# Fitting a nanobody to uroporphyrinogen-III synthase

How does a binder grip a surface where charged lysines sit among oily leucines? Leucines favor burial, while lysines need water or a polar partner. This is the problem posed by a patch of helices and loops on uroporphyrinogen-III synthase from Campylobacter avium. All structures and binding effects here are computed; none is measured.

Target sequence: MIYLISAKAHNFKAVENICLSKIRLNEIDVNLKDFDTLITSSKNALKSLLKSECELSLKMQILTLSKESAQDFKKLAFKNVKTPKKAYMKDLLNEFQNELKDKKILYLRAKKVSFDLAKKAKNLNIKEIIAYENVYKKHRIKN

Starting nanobody: EVQLVESGGGLVQAGGSLRLSCVASGIISSDTVLAWYRQPPGNERDWVATIINKKILYADSVKGRFTVSRDNAKNTLYLQMNSLEPEDTATYYCWDFDEDIWGQGTLVTVSS

Each variant is built on the incumbent, the best design so far. Swapped residues belong to the binder, and the partners they touch belong to the target. Numbering is sequential along each chain.

## Valine in place of Ile52, glutamine in place of Lys55

In CDR2, Ile52 rests on target Leu50, while Lys55 touches Leu56 and hydrogen-bonds to the backbone of Leu49, Leu50, Ser52 and Cys54. Does this variant bind more tightly than the starting design?

Prediction: Yes, more tightly, and it becomes the incumbent. Val52 still meets Leu50, Gln55 bonds to the Cys54 and Leu56 backbone, and binder Asn53 gains bonds to the Lys51 and Ser52 backbone. Either swap could be responsible.

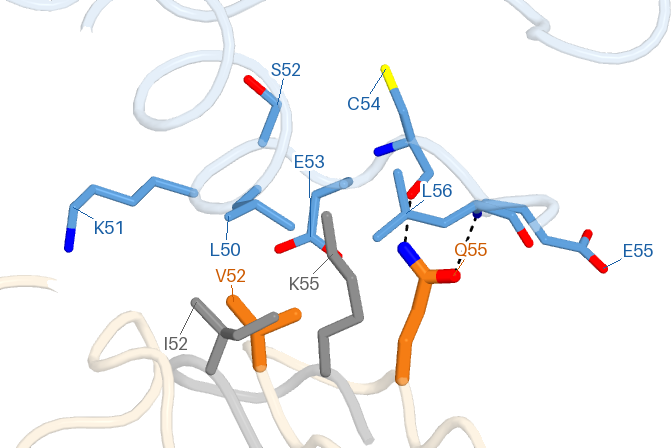
Valine at 52 and glutamine at 55 near target Leu50, Cys54 and Leu56, with old side chains gray, new ones orange and the target blue. In every panel, a dashed line is a polar contact in that particular model; the text counts only contacts that most of the models share.

## Lysine in place of Gln55

Gln55 bonds to the target backbone at Cys54 and Leu56. Does restoring lysine lose or gain affinity?

Prediction: Neither, so the incumbent stays. Lysine recovers its earlier backbone bonds, while binder Asn53 loses its bond to Ser52. The tie suggests that Val52 matters more to the preceding gain.

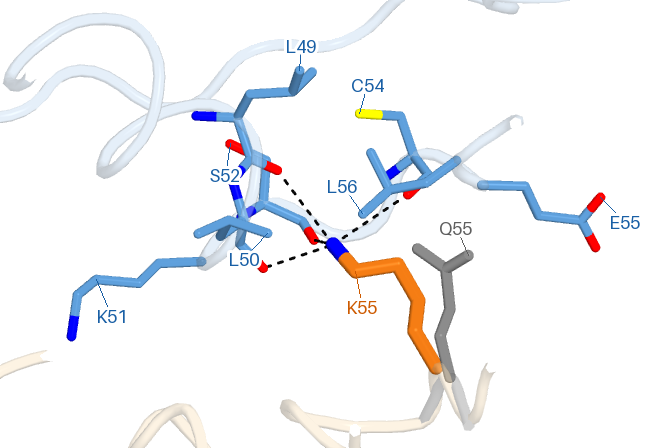
Lysine at 55 beside target Leu49, Leu50, Ser52 and Cys54.

## Arginine in place of Leu57

Leu57, in CDR2, lies against target Leu56 and Leu58. What does arginine do to affinity?

Prediction: It raises it, and Arg57 joins Val52 and Gln55 in the incumbent. Arginine touches Leu50 and Leu56 and hydrogen-bonds to the backbone of Leu50, Ser52 and Cys54, probably capping carbonyls exposed where the helix ends. Binder Asp31 gains salt bridges to Lys47 and Lys51, and Gln55 now lies against Lys51, Ser52 and Glu53.

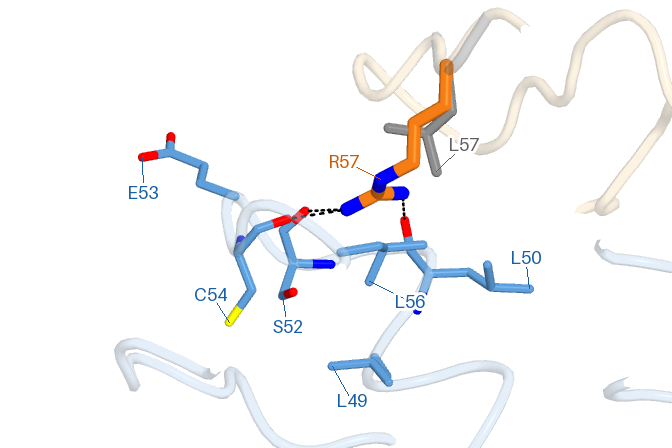
Arginine at 57 near target Leu50, Ser52 and Cys54, with the old binder overlaid on the new pose.

## Tryptophan in place of Gln55

Gln55 sits on the target's polar Lys51, Ser52 and Glu53. With tryptophan there, how well does the nanobody bind?

Prediction: Probably less well than before. Trp55 reaches Leu50, Leu56, Leu58 and Phe78 and bonds to the Leu56 backbone. The pose shifts and binder Asp31 loses its salt bridges, a cost that may outweigh the new hydrophobic contact.

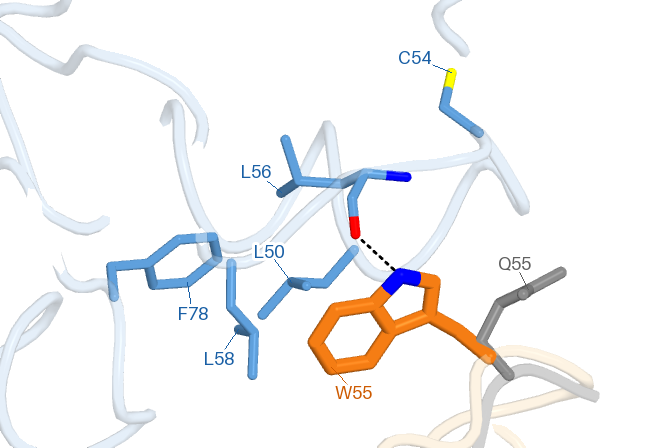
Tryptophan at 55 near target Leu56, Leu58 and Phe78, with the old binder overlaid.

## Tyrosine in place of both Gln55 and Phe97

Gln55 touches target Lys51 through Glu53; Phe97, in CDR3, nestles among Lys43, Leu46, Lys47 and Leu76. For binding, keep or toss?

Prediction: Toss; binding worsens. Tyr55 keeps the same neighbors. Tyr97 adds a bond to the Lys43 backbone and trades Leu76 for Asp72. Its hydroxyl may suit this oily spot poorly, though the two swaps' effects cannot be separated.

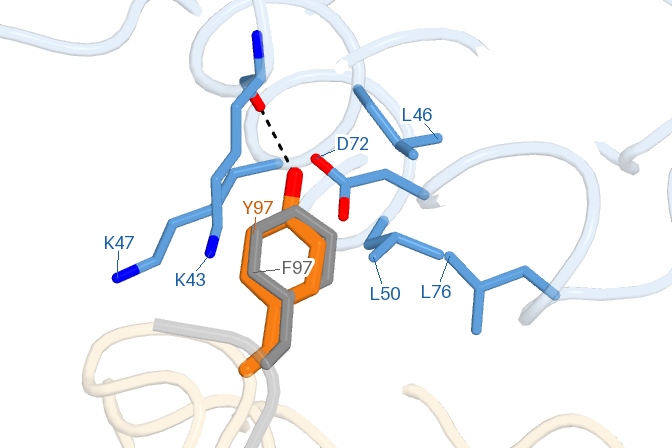
Tyrosine at 97 among target Lys43, Leu46, Asp72 and Leu76.

## Tyrosine in place of both Arg57 and Trp95

Arg57 bonds to the target's helix end, and Trp95, in CDR3, covers Lys75 and Leu76. Can this variant out-bind the incumbent?

Prediction: No, it falls far short. Tyr57 bonds to the Cys54 and Leu56 backbone but leaves Leu50 and Ser52. Tyr95 hydrogen-bonds to Lys75 but gives up Leu76. Both losses may contribute.

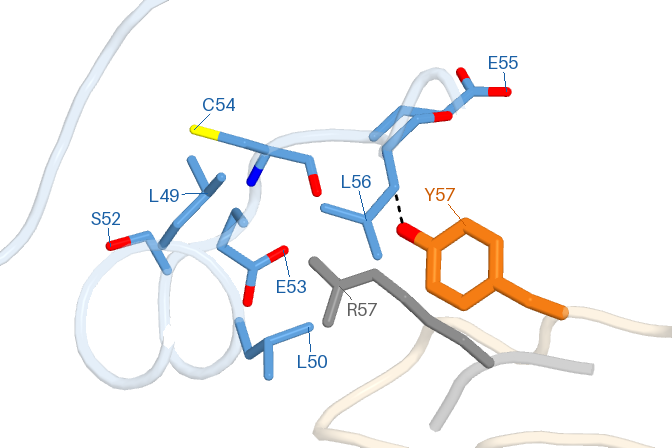
Tyrosine at 57 beside target Leu50, Cys54 and Leu56.

## Phenylalanine in place of Asp100

Asp100, in CDR3, forms a salt bridge with target Lys75. Does the phenylalanine variant bind more tightly than the incumbent?

Prediction: No, far less tightly. No reliable pose emerges, so new contacts are unknown. The likely cost is the charge pair, which a neutral ring cannot supply.

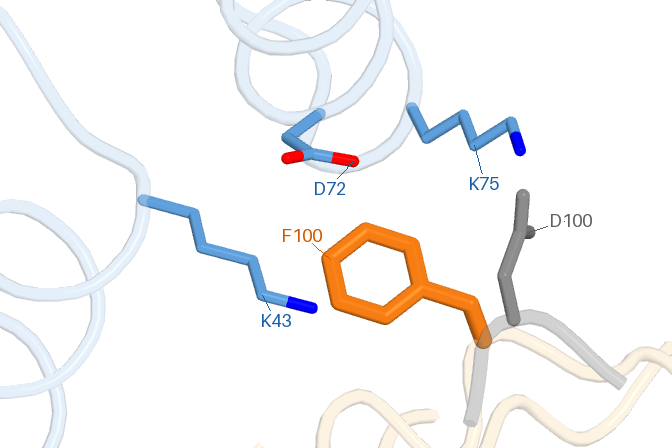
Phenylalanine at 100, shown with target Lys43, Asp72 and Lys75.

## Aspartate in place of Phe97

Phe97 contacts target Leu46 and Leu76 as well as Lys43 and Lys47. Does aspartate lose or gain affinity?

Prediction: It loses a great deal, and the binder cannot be placed with confidence. Despite the nearby positive charges, this spot seems to need a nonpolar surface against the leucines and lysine stems.

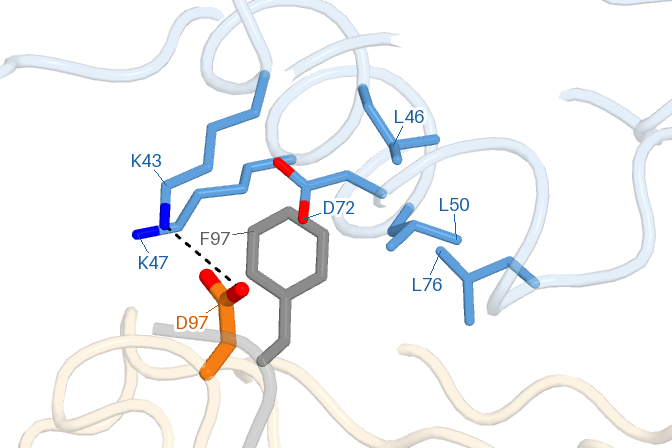
Aspartate at 97, shown with target Lys43, Leu46, Lys47 and Leu76.

## Aspartate in place of Val33, methionine in place of Gln55

Val33, in CDR1, leans on target Lys47, and Gln55 on Lys51 through Glu53. After these swaps, how well does the nanobody bind?

Prediction: Probably far less well. The pose is too uncertain for contacts to explain why. Burying a charge at 33 could be costly, but methionine may share the blame.

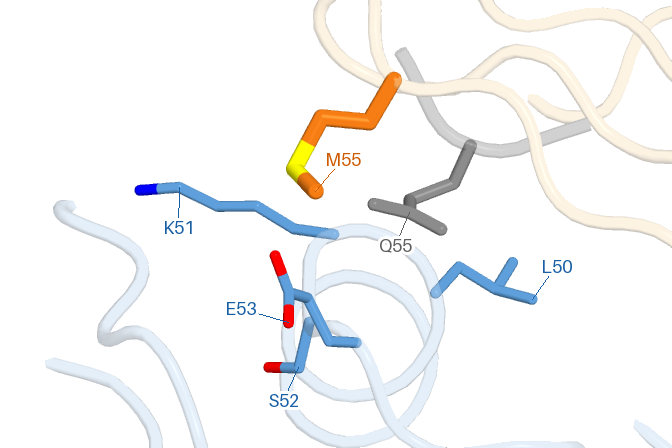
Methionine at 55, shown with target Lys51, Ser52 and Glu53.

## Lysine in place of Asp31, alanine in place of Gln55

Asp31, in CDR1, pairs with target Lys47 and Lys51, while Gln55 lies along Lys51 through Glu53. Keep or toss?

Prediction: Toss; binding worsens sharply. Lys31 makes only a bond from its backbone to Lys51, and Ala55 just grazes Leu50 and Ser52. Repulsion between lysines is a plausible cause, perhaps compounded by lost packing at 55.

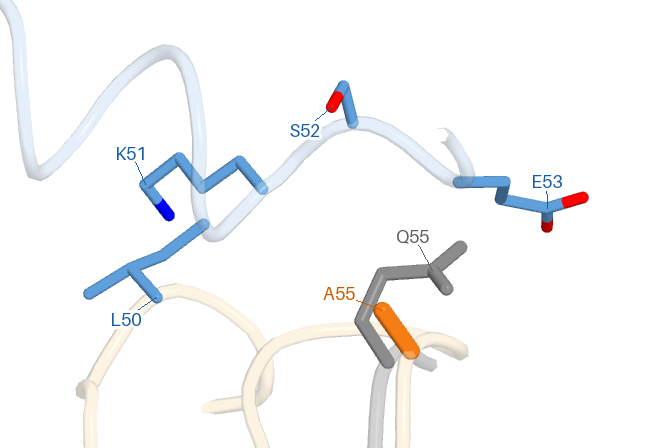
Alanine at 55 near target Leu50 and Ser52.

## Isoleucine in place of Arg57

Arg57 hydrogen-bonds to the target backbone at Leu50, Ser52 and Cys54. Can the isoleucine variant out-bind the incumbent?

Prediction: No, it falls far short. Ile57 settles against Leu56 and Leu58, and binder Asp31 loses its Lys47 salt bridge. Binder Gln55 picks up bonds to the Cys54 and Leu56 backbone, apparently too little to replace arginine's.

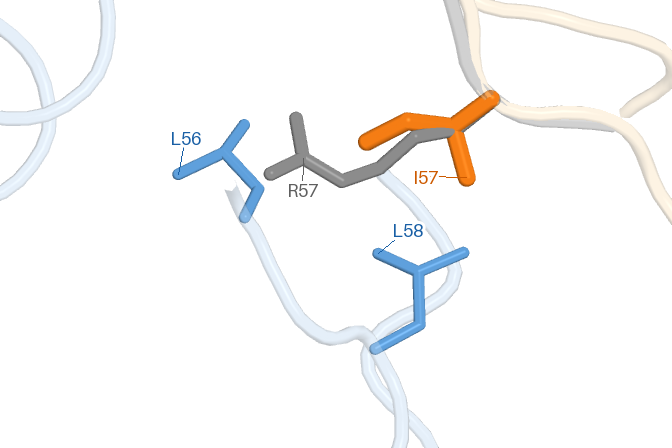
Isoleucine at 57 beside target Leu56 and Leu58, with the old binder overlaid.

## Tyrosine in place of Arg57

Besides its hydrogen bonds, Arg57 presses against target Leu50 and Leu56. With binder Trp95 retained, does the tyrosine variant bind more tightly than the incumbent?

Prediction: No, less tightly. Tyr57 touches Leu56 and bonds to its backbone, leaving the helix end. The drop is smaller than with tyrosine at both 57 and 95, which suggests that Trp95 makes its own contribution.

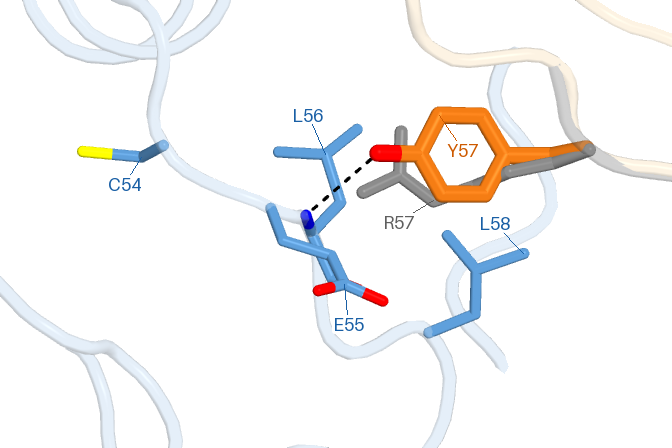
Tyrosine at 57 near target Cys54, Leu56 and Leu58, with the old binder overlaid.

## Tyrosine in place of Asp31, glutamate in place of Asp98

Asp31 forms salt bridges with target Lys47 and Lys51, and Asp98, in CDR3, also pairs with Lys47. Does this variant lose or gain affinity?

Prediction: It loses heavily. The pose shifts, Tyr31 finds no lasting partner, and Glu98 touches Lys47 without a salt bridge. Losing these charge pairs probably explains the drop.

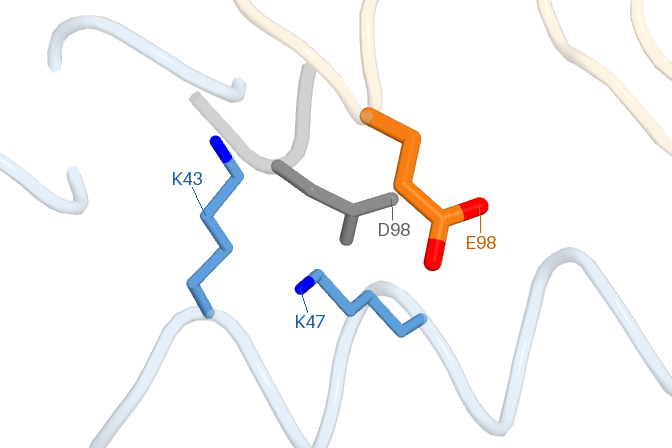
Glutamate at 98 near target Lys43 and Lys47.

## Arginine in place of Gln55, leucine in place of Arg57

Gln55 rests on target Lys51 through Glu53, while Arg57 holds the helix end. What does moving the arginine do to affinity?

Prediction: It lowers it greatly. Arg55 bonds to the Ser52 and Cys54 backbone but misses Leu50, and Leu57 only brushes Leu56 and Leu58. Binder Asp31 also loses Lys47. Arginine's benefit appears to depend on where it is anchored.

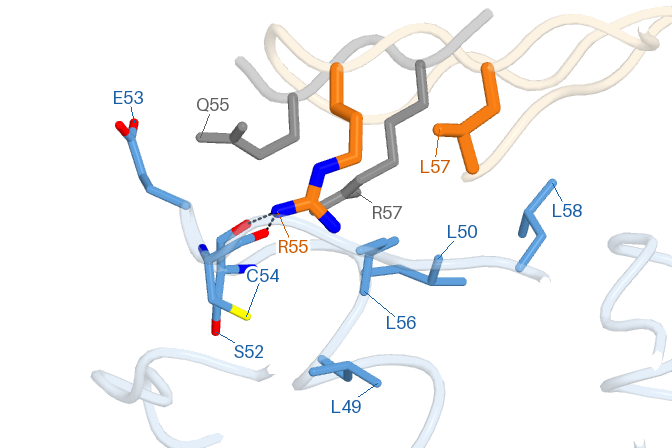
Arginine at 55 and leucine at 57 near target Ser52, Cys54 and Leu56.

## Valine in place of Phe97, alanine in place of Asp100

Phe97 lies against target Leu46, Leu76 and neighboring lysines, and Asp100 pairs with Lys75. After both swaps, how well does the nanobody bind?

Prediction: Probably far less well, with no dependable pose. Valine likely fills less of the ring's space, and alanine cannot form a salt bridge; their separate costs are unknown.

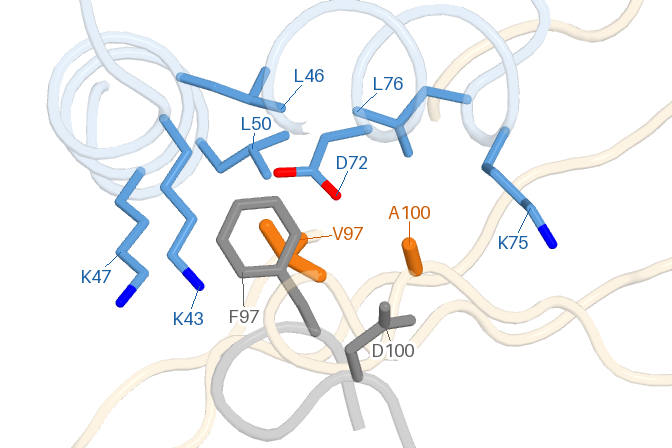
Valine at 97 and alanine at 100, shown with target Leu46, Lys75 and Leu76.

## Tyrosine in place of Asp31

Asp31 pairs with target Lys47 and Lys51, and this time binder Asp98 stays. Keep or toss?

Prediction: Toss; binding worsens greatly. Tyr31 offers only a bond from its backbone to Lys51. This swap alone is enough for a large predicted loss, pointing to the value of negative charge here.

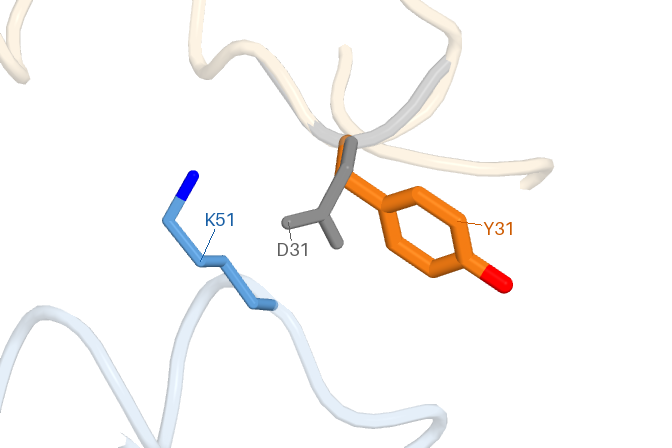
Tyrosine at 31 beside target Lys51, with the old binder overlaid.

## Aspartate in place of Arg57

Arg57 donates hydrogen bonds to the target backbone at Leu50, Ser52 and Cys54. Can the aspartate variant out-bind the incumbent?

Prediction: No, it falls far short, and its placement is unresolved. A carboxylate cannot donate those bonds and would probably be repelled by the carbonyl oxygens.

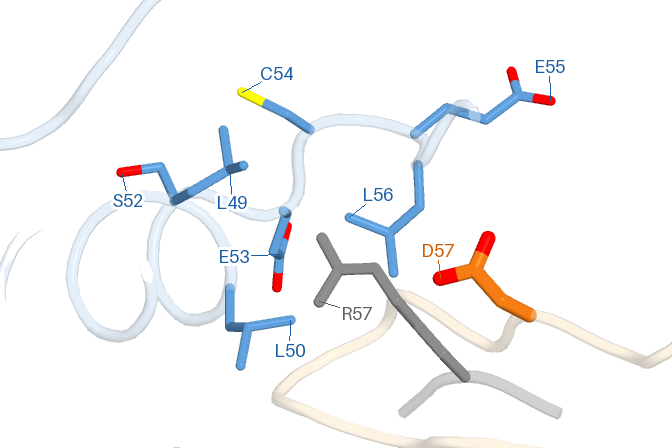
Aspartate at 57, shown with target Leu50, Ser52 and Cys54.

## Glycine in place of Arg57

Arg57 supplies both hydrogen bonds at the helix end and contact with target Leu50 and Leu56. Does the glycine variant bind more tightly than the incumbent?

Prediction: No, far less tightly. Gly57 scarcely reaches Cys54 and Glu55, and binder Asp31 loses its Lys47 salt bridge. Since glycine adds neither bulk nor charge, the loss likely reflects arginine's missing interactions, though added flexibility may contribute.

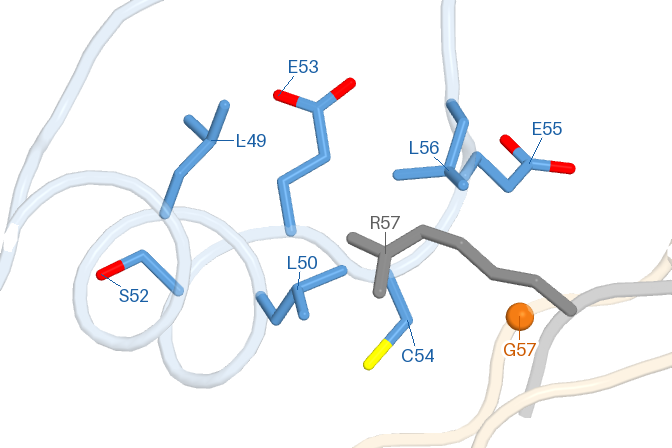
Glycine at 57 near target Cys54 and Glu55.

## What this target wants from a binder

The best design carries valine in place of Ile52, glutamine in place of Lys55 and arginine in place of Leu57. It is predicted to bind far better than the start, with moderate confidence in the modelled interface.

Final nanobody: EVQLVESGGGLVQAGGSLRLSCVASGIISSDTVLAWYRQPPGNERDWVATIVNKQIRYADSVKGRFTVSRDNAKNTLYLQMNSLEPEDTATYYCWDFDEDIWGQGTLVTVSS

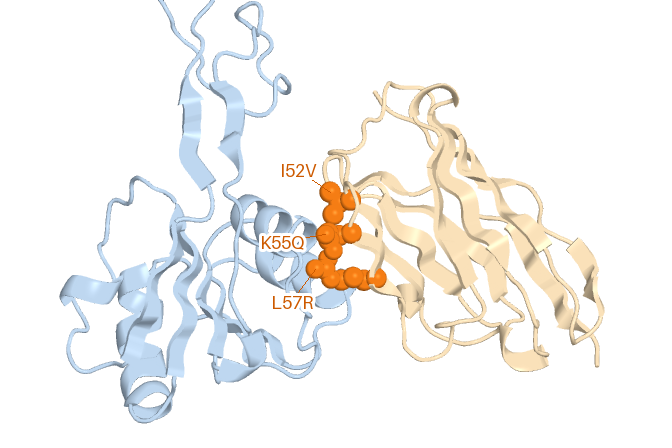
The final complex, with the target pale blue, the binder pale orange and side chains that differ from the start as orange spheres.

In CDR2, the predictions favor arginine at binder position 57, a long hydrogen-bond donor that reaches the backbone where the target's helix ends. Leucine, isoleucine, tyrosine, aspartate and glycine all fare worse. Valine suits position 52, against target Leu50 and Lys51. At 55, glutamine serves and lysine ties with it before Arg57 arrives, whereas tryptophan shifts the pose.

Facing the target's lysines, the predictions favor aspartates: binder Asp31 for Lys47 and Lys51, and Asp100 for Lys75. Binder Asp98 also pairs with Lys47, but is never changed alone. For packing, they favor binder Phe97 against Leu46 and Leu76 and, on less direct evidence, Trp95 against Lys75 and Leu76.

The swaps to avoid are those that remove these salt bridges, put a negative charge at 97, or trade the hydrogen bonds at the helix end for hydrophobic contact with the adjoining loop.